# Designing an antibody against a KTSC domain

How does an antibody grip a surface built largely from β-strands? This site, on a KTSC domain-containing protein from Xanthomonadaceae, mixes small polar side chains with aromatic rings and a few charges. Polar groups give up water when they are buried, so a binder must repay that cost while fitting the shape of the surface.

Target sequence: MAWKKVESYSFGYRHSDKKFWVYYTLENTNTTTQLFVTPTQFTALAQLFTSSQSVNYETTGGYFSTGAHTLA

Starting antibody Fv: VH: EVQLVESGGGLVQPGGSLRLSCAASGFTFRFSPAHWVRQAPGKGLEWVASIFSLLGSTSYADSVKGRFTISADTSKNTAYLQMNSLRAEDTAVYYCARTEIPFGSGEETEFPYYFDYWGQGTLVTVSS VL: DIQMTQSPSSLSASVGDRVTITCRASQSIDDALAWYQQKPGKAPKLLIYSASTLQSGVPSRFSGSRSGTDFTLTISSLQPEDFATYYCQQVYSKTSTFGQGTKVEIK

Predicted structure:
Amino acid sequence: MAWKKVESYSFGYRHSDKKFWVYYTLENTNTTTQLFVTPTQFTALAQLFTSSQSVNYETTGGYFSTGAHTLA
Amino acid sequence: EVQLVESGGGLVQPGGSLRLSCAASGFTFRFSPAHWVRQAPGKGLEWVASIFSLLGSTSYADSVKGRFTISADTSKNTAYLQMNSLRAEDTAVYYCARTEIPFGSGEETEFPYYFDYWGQGTLVTVSS
Amino acid sequence: DIQMTQSPSSLSASVGDRVTITCRASQSIDDALAWYQQKPGKAPKLLIYSASTLQSGVPSRFSGSRSGTDFTLTISSLQPEDFATYYCQQVYSKTSTFGQGTKVEIK
Repeated sequence: MAWKKVESYSFGYRHSDKKFWVYYTLENTNTTTQLFVTPTQFTALAQLFTSSQSVNYETTGGYFSTGAHTLA
Repeated sequence: EVQLVESGGGLVQPGGSLRLSCAASGFTFRFSPAHWVRQAPGKGLEWVASIFSLLGSTSYADSVKGRFTISADTSKNTAYLQMNSLRAEDTAVYYCARTEIPFGSGEETEFPYYFDYWGQGTLVTVSS
Repeated sequence: DIQMTQSPSSLSASVGDRVTITCRASQSIDDALAWYQQKPGKAPKLLIYSASTLQSGVPSRFSGSRSGTDFTLTISSLQPEDFATYYCQQVYSKTSTFGQGTKVEIK
């Protein structure tokens, strides 16, 4: 329903139980969200977040997406 | 035992500066957002600023943007509020508060910034 | 900013009374609301978060509820130690805001 810019994130891994996660915040919110992920998702999301200056989240469907890239 | 202790309040003239400190024990500001909330004499509560060191994020109320800076030194487990260009309307008791971000239990867990522990407050008086 | 309108501004009640305090948000804030208690000369204390979840260590006589943008704090049987000012707070938006407060006086 609504797209919001991802304002901040932090990836984590705990060796004792092999759990992977990301903490993230969205623009104009007062909330930190922790999302547990598989190792494959961890890698894919890390690439998505670092490949663009802008990552957005759709709050109803749960989509992470880069902003539009204009090719010159 | 979770404790928050504010310090640095006092009397200052308009246009002056002060730095408030909030020393924490029983938890770490690295993993817990810190907040400043003020209360003018006889008035209600007003949120001022927040910082979450883990994420490198800060936020400010419109009334203080450009004049106040929140920061944290996680090695000292202390949050700070640098207040510049002070005005009479900044006179208040300034409270430090925190939000707990525990390790989540489900696939996705939200931690809205509720203030579960508060310090005792430090009084800032801006008067000529 | 999201405005939180709290009512009444003050009330007096007897020990044992049921007390109700209302907070209305100027827009939808889902369940992103907290209630705080502040005694004279003391810092606020979190009572309820997520509109209706009781904070650990808070007596069960306190409860919270939501109907749309109207939020209610209820004290089922007022005790002498409940003399205080109560504030609601929205944490839906980045610019968090508090209600104006409700002073509860014990007769």

All structures and changes in binding described here are computed, and none is confirmed by measurement. Numbering is sequential along each chain. Antibody residues carry the label VH or VL, and unlabelled residues belong to the target.

## 1. Tyrosine in place of VH Phe103

In the starting design, our first lead, this CDR-H3 ring rests against target Arg14, Trp21, Gln34 and Phe36. Adding a hydroxyl is predicted to impair binding. Tyrosine loses the Gln34 contact but keeps the others, which suggests that the patch prefers a nonpolar ring.

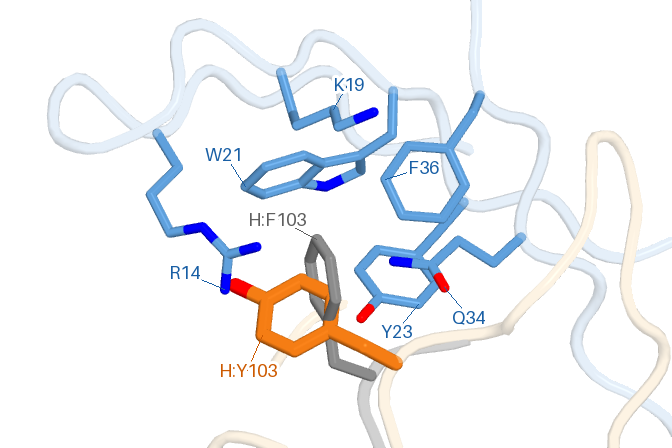
Tyrosine (orange) in place of VH Phe103 (gray), with target residues in blue, including Arg14, Trp21, Gln34 and Phe36. Only one of the repeated predictions is pictured each time, with dashes for its possible hydrogen bonds; the description keeps to bonds found in a majority of the models.

## 2. Serine in place of VH Phe111

VH Phe111 forms a backbone hydrogen bond with Thr32. Serine leaves predicted binding about the same. The bond survives despite shifts in nearby contacts, so the main chain probably matters more than the ring.

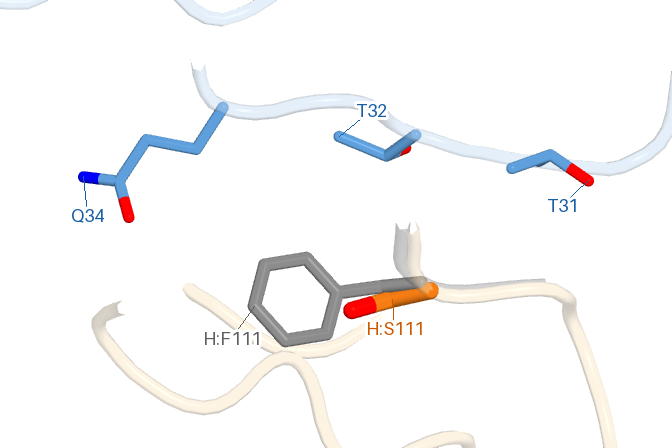
Serine in place of VH Phe111, beside target Thr31, Thr32 and Gln34.

## 3. Arginine in place of VH Gly106

This glycine only grazes Phe36. The substitution has little predicted effect on binding. Arginine is just as peripheral and apparently finds no partner for its charge.

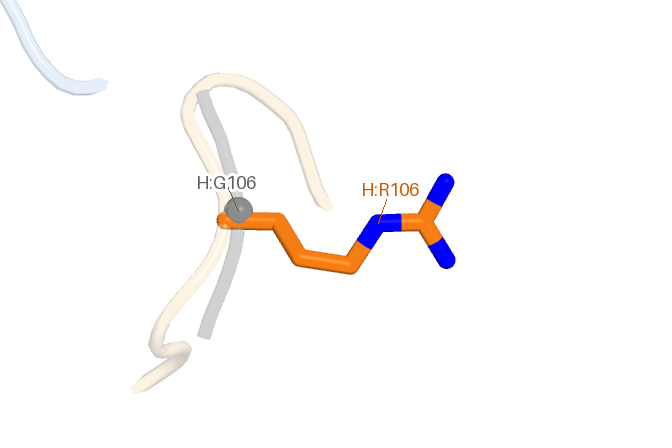
Arginine in place of VH Gly106, with no target residue near enough to show.

## 4. Asparagine in place of VH Tyr113

The tyrosine lies across Asn30, Thr31 and Thr32, hydrogen-bonds to Thr32 and pairs its backbone with that of Asn30. Asparagine is predicted to impair binding. It reaches only Asn30, and new VL hydrogen bonds to that residue seemingly cannot replace the ring's broad coverage.

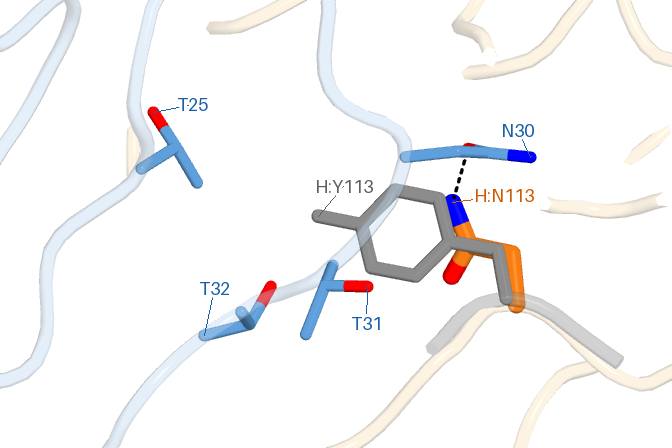
Asparagine in place of VH Tyr113, near target Asn30, Thr31 and Thr32.

## 5. Tyrosine in place of VH Phe103, tryptophan in place of VL Tyr92

VH Phe103 occupies the patch around Trp21, while VL Tyr92 skims Asn28, Thr29 and Asn30. Together, the substitutions are predicted to impair binding. The tryptophan stays marginal, and the new tyrosine hydrogen-bonds to Arg14 but again loses Gln34. Variant 1 points to the VH substitution as the likely cause.

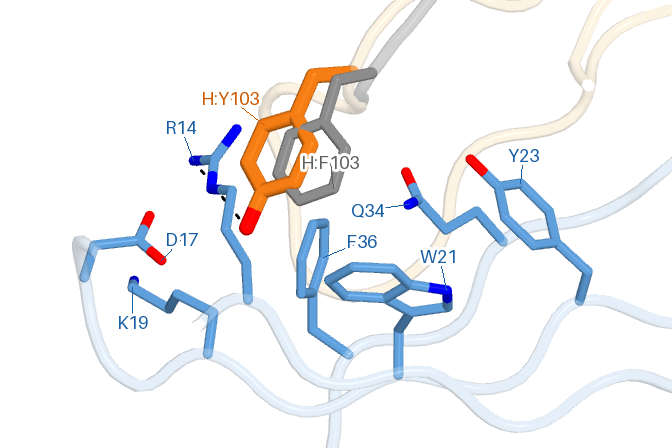
Tyrosine in place of VH Phe103, among target residues including Arg14, Trp21 and Phe36.

## 6. Histidine in place of VH Gly104

The glycine backbone hydrogen-bonds to Gln34. Histidine here is predicted to impair binding. That bond remains and other contacts appear, but VH Phe103 leaves Gln34. Glycine may allow a favorable loop shape, although the contacts do not settle this.

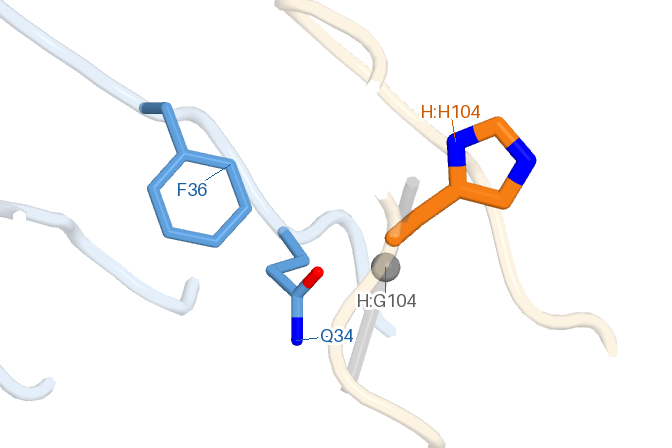
Histidine in place of VH Gly104, beside target Gln34 and Phe36.

## 7. Valine in place of VH Thr109

This threonine pairs with Gln34, backbone to backbone. With valine, predicted binding is essentially unchanged. The pairing persists, so the hydroxyl seems dispensable. VH Phe103 loses Gln34 here too, so that loss alone is unlikely to explain the earlier setbacks.

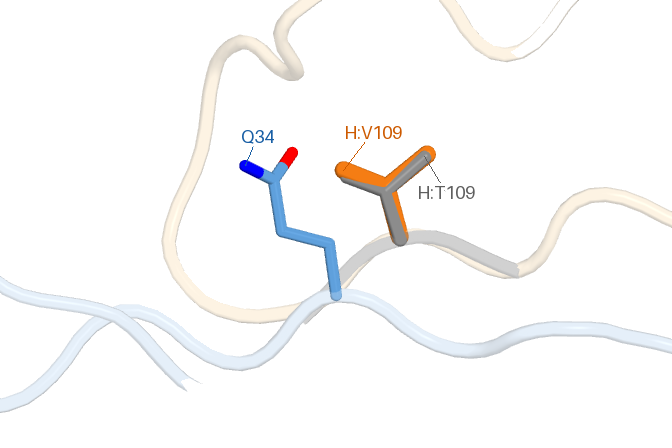
Valine in place of VH Thr109, beside target Gln34.

## 8. Leucine in place of VH Phe111, threonine in place of VH Tyr113

VH Phe111 bonds to the Thr32 backbone, and VH Tyr113 covers Asn30 through Thr32. Removing both rings is predicted to impair binding severely. No reliable model of the complex emerges, so the contacts cannot be read. Variants 2 and 4 cast more suspicion on the lost tyrosine.

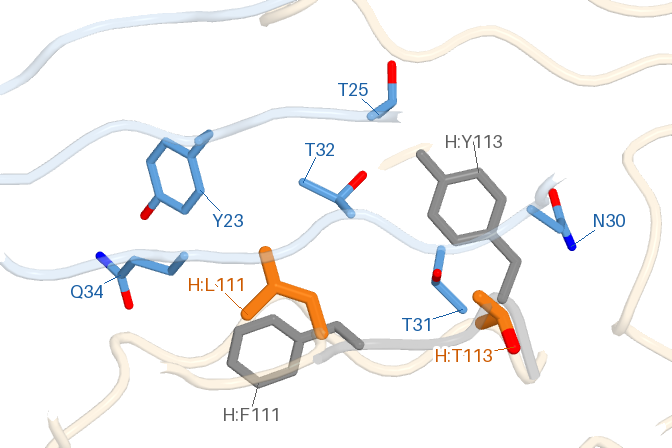
Leucine in place of VH Phe111 and threonine in place of VH Tyr113, near target Asn30, Thr31, Thr32 and Gln34.

## 9. Valine in place of VH Leu55, methionine in place of VH Tyr113

VH Leu55, in CDR-H2, touches Tyr9 and Ser10, while VH Tyr113 spans Asn30 through Thr32. This pair is predicted to impair binding. Valine meets Ser8 and Thr25 instead, and methionine touches only Asn30, without hydrogen bonds. A flexible nonpolar chain may be a poor stand-in for tyrosine, though neither substitution is tested alone.

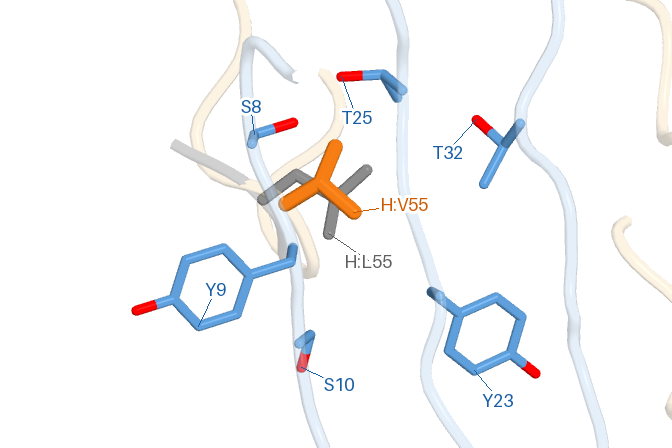
Valine in place of VH Leu55, near target Ser8, Tyr9, Ser10 and Thr25.

## 10. Phenylalanine in place of VH Leu54, serine in place of VH Thr109

The leucine sits against Ser10 and Tyr23, and the threonine pairs with the Gln34 backbone. The variant is predicted to improve binding and becomes the current lead, carrying both substitutions forward. Each new residue keeps the same partners. A flat ring may suit Tyr23 better, but this comparison cannot divide the credit.

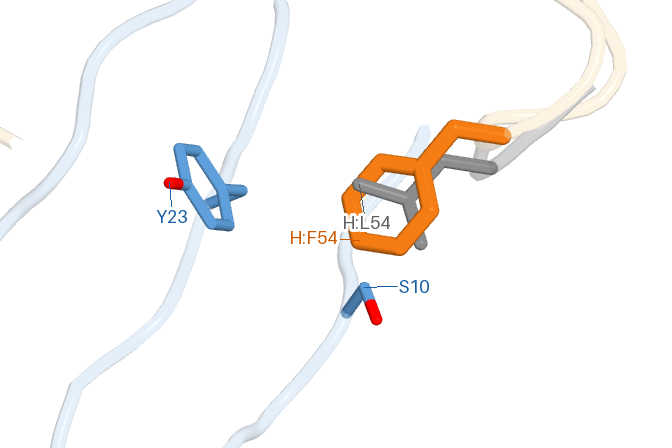
Phenylalanine in place of VH Leu54, beside target Ser10 and Tyr23.

## 11. Glutamate in place of VH Tyr113

In the current lead, the tyrosine still covers Asn30 through Thr32. Glutamate is predicted to impair binding. It holds Asn30 but loses both threonines, probably because a short, strongly hydrated side chain cannot supply a ring's packing surface.

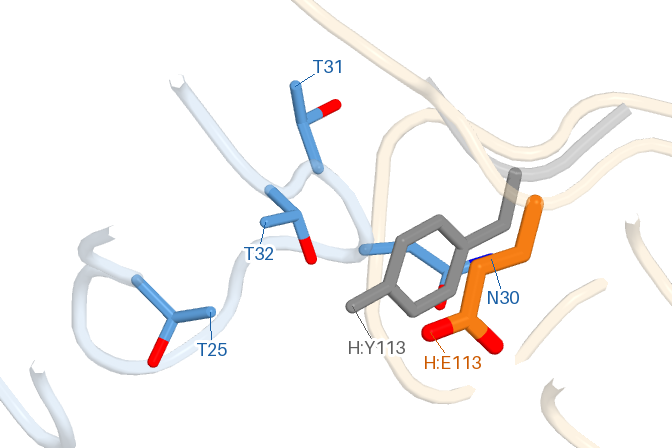
Glutamate in place of VH Tyr113, near target Asn30, Thr31 and Thr32.

## 12. Asparagine in place of VH Ser105, lysine in place of VL Tyr92

The serine brushes Phe36, and the tyrosine lies at the fringe of Asn28 through Asn30. Predicted binding hardly moves, and the current lead stays. Both replacements remain at the margin, which likely explains the tolerance.

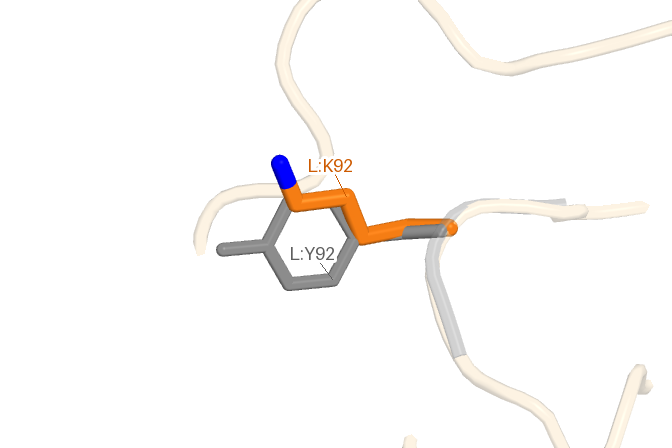
Lysine in place of VL Tyr92, with no target residue near enough to show.

## 13. Serine in place of VH Phe54, glutamine in place of VL Lys94

The phenylalanine contacts Ser10 and Tyr23, while the lysine touches Asn28 and forms a salt bridge with Glu7. The combination is predicted to impair binding greatly. Serine scarcely reaches Ser10, and glutamine hydrogen-bonds to Glu7 and the Asn28 backbone. Lost ring packing and the lost charge pair may both contribute.

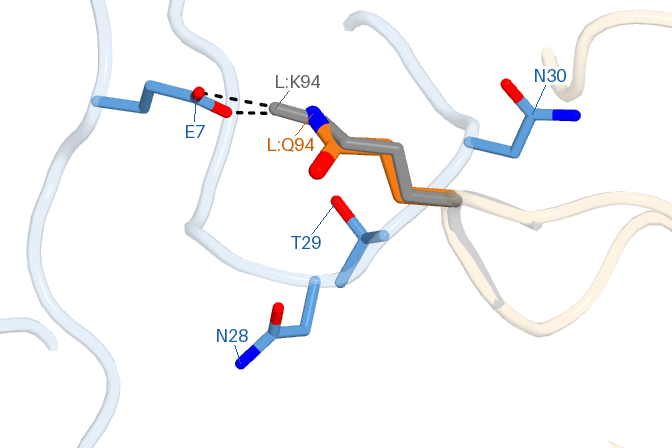
Glutamine in place of VL Lys94, near target Glu7, Asn28, Thr29 and Asn30.

## 14. Glutamine in place of VH Tyr113

The tyrosine supplies packing and hydrogen bonds along Asn30 through Thr32. Exchanging it for glutamine is predicted to impair binding. Only packing against Asn30 remains at this position, suggesting that even a longer amide cannot mimic the ring.

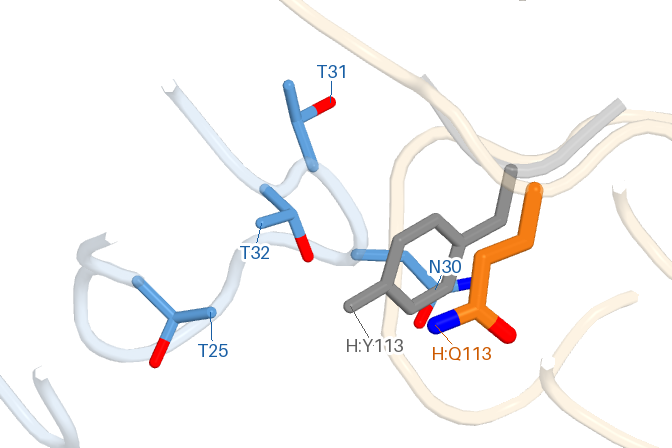
Glutamine in place of VH Tyr113, near target Asn30, Thr31 and Thr32.

## 15. Lysine in place of VH Leu55

In the current lead, this leucine lies against Ser8 and Tyr9. Lysine is predicted to improve binding, and the variant becomes the current lead. It forms a salt bridge with Glu7, runs along Thr25 and hydrogen-bonds to the backbones of Leu26 and Thr29. These partners plausibly repay the cost of dehydrating its charge. Nearby, VH Phe54 trades Tyr23 for Ser8 and Tyr9.

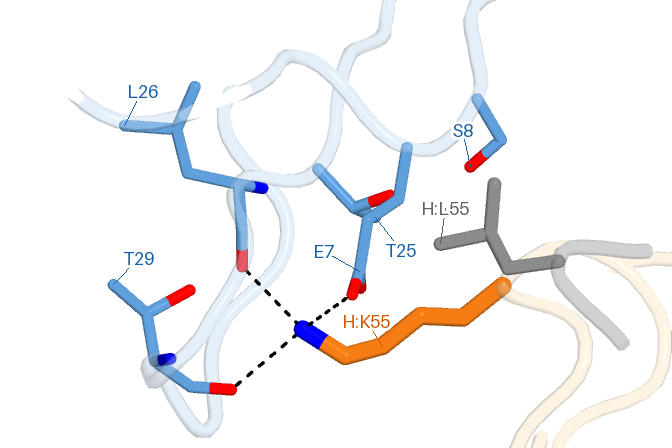
Lysine in place of VH Leu55, with the old binder overlaid on the new pose, near target Glu7, Thr25, Leu26 and Thr29.

## 16. Tryptophan in place of VH Phe54, asparagine in place of VH Tyr113

VH Phe54 now contacts Ser8, Tyr9, Ser10 and Thr25, while VH Tyr113 holds Asn30 through Thr32. Changing both is predicted to impair binding sharply. The modelled complex is too uncertain to interpret. Asparagine is already unfavorable in variant 4, so tryptophan's own effect remains unknown.

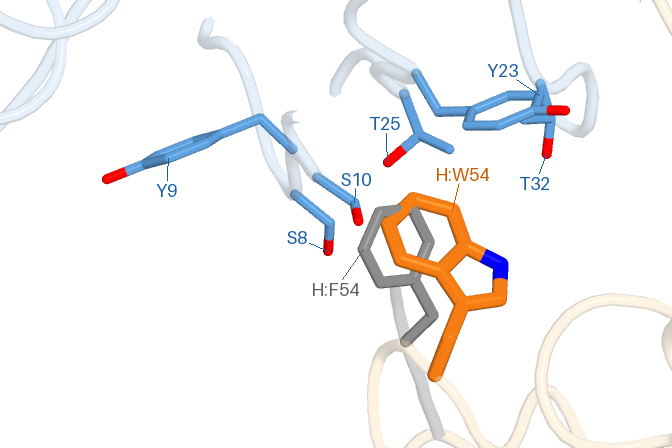
Tryptophan in place of VH Phe54, near target Ser8, Tyr9, Ser10 and Thr25.

## 17. Arginine in place of VH Glu110

The glutamate touches Thr31 and hydrogen-bonds to it. Reversing the charge is predicted to improve binding, and arginine joins the current lead. It only skims Thr32 and Thr33, so its own contacts do not explain the gain. The benefit may be indirect, since VH Phe54 regains Tyr23 and VH Phe111 settles against Thr32.

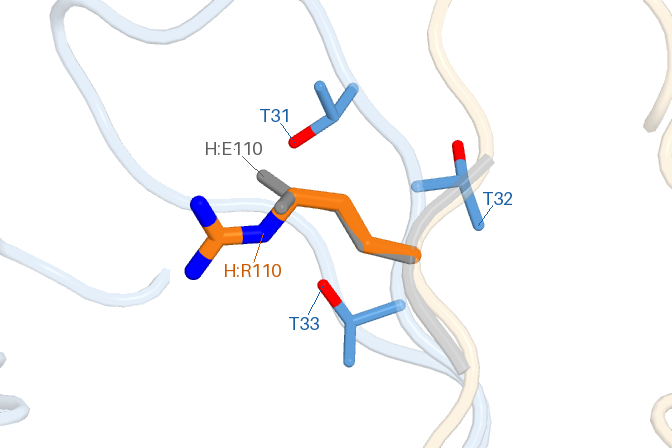
Arginine in place of VH Glu110, beside target Thr31, Thr32 and Thr33.

## 18. Leucine in place of VH Phe54

The phenylalanine spans Ser8, Tyr9, Ser10, Tyr23 and Thr25, with a backbone hydrogen bond to Ser8. Restoring leucine is predicted to impair binding. It touches only Ser8, and VH Lys55 loses its salt bridge. This single substitution isolates the ring's contribution and suggests that it also helps position its neighbor.

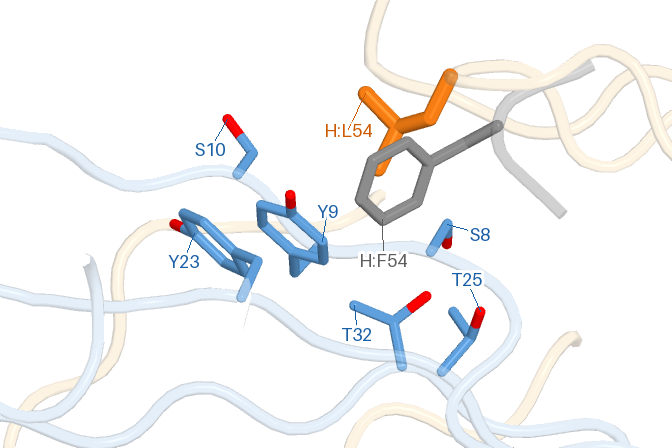
Leucine in place of VH Phe54, near target Ser8, Tyr9, Ser10, Tyr23 and Thr25.

## What this target wants

The best design is variant 17, predicted to bind far better than the start. It carries VH Phe54, VH Lys55, VH Ser109 and VH Arg110, with VL unchanged.

Final sequence: VH: EVQLVESGGGLVQPGGSLRLSCAASGFTFRFSPAHWVRQAPGKGLEWVASIFSFKGSTSYADSVKGRFTISADTSKNTAYLQMNSLRAEDTAVYYCARTEIPFGSGEESRFPYYFDYWGQGTLVTVSS VL: DIQMTQSPSSLSASVGDRVTITCRASQSIDDALAWYQQKPGKAPKLLIYSASTLQSGVPSRFSGSRSGTDFTLTISSLQPEDFATYYCQQVYSKTSTFGQGTKVEIK

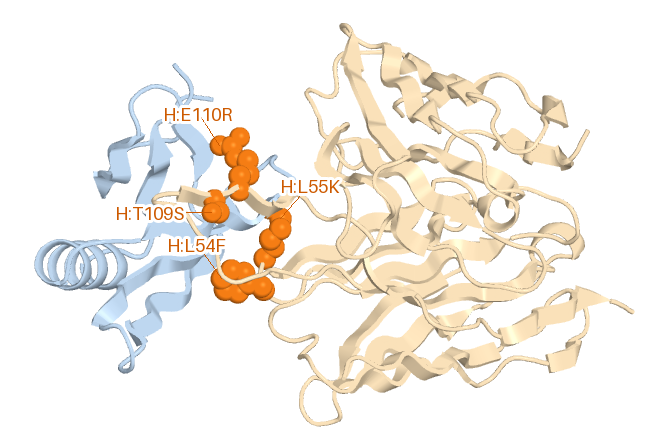
The final complex, with the target pale blue, the binder pale orange and side chains that differ from the start as orange spheres.

The predictions favor three aromatic anchors: VH Phe54 on the surface around Ser10 and Tyr23, VH Phe103 against Arg14, Trp21 and Phe36, and VH Tyr113 across Asn30 through Thr32. They also favor lysine at VH position 55, where it reaches Glu7 and nearby backbone groups, and arginine over glutamate at VH position 110, for less clear reasons.

Between the anchors, VH positions 107, 109 and 111 pair their backbones with Phe36, Gln34 and Thr32, much like an added strand. Side chains appear more negotiable at VH positions 109 and 111, and at the peripheral VH positions 105 and 106. The predictions argue against adding a hydroxyl to VH Phe103, putting bulky histidine in place of VH Gly104, or giving up the ring of VH Phe54 or VH Tyr113.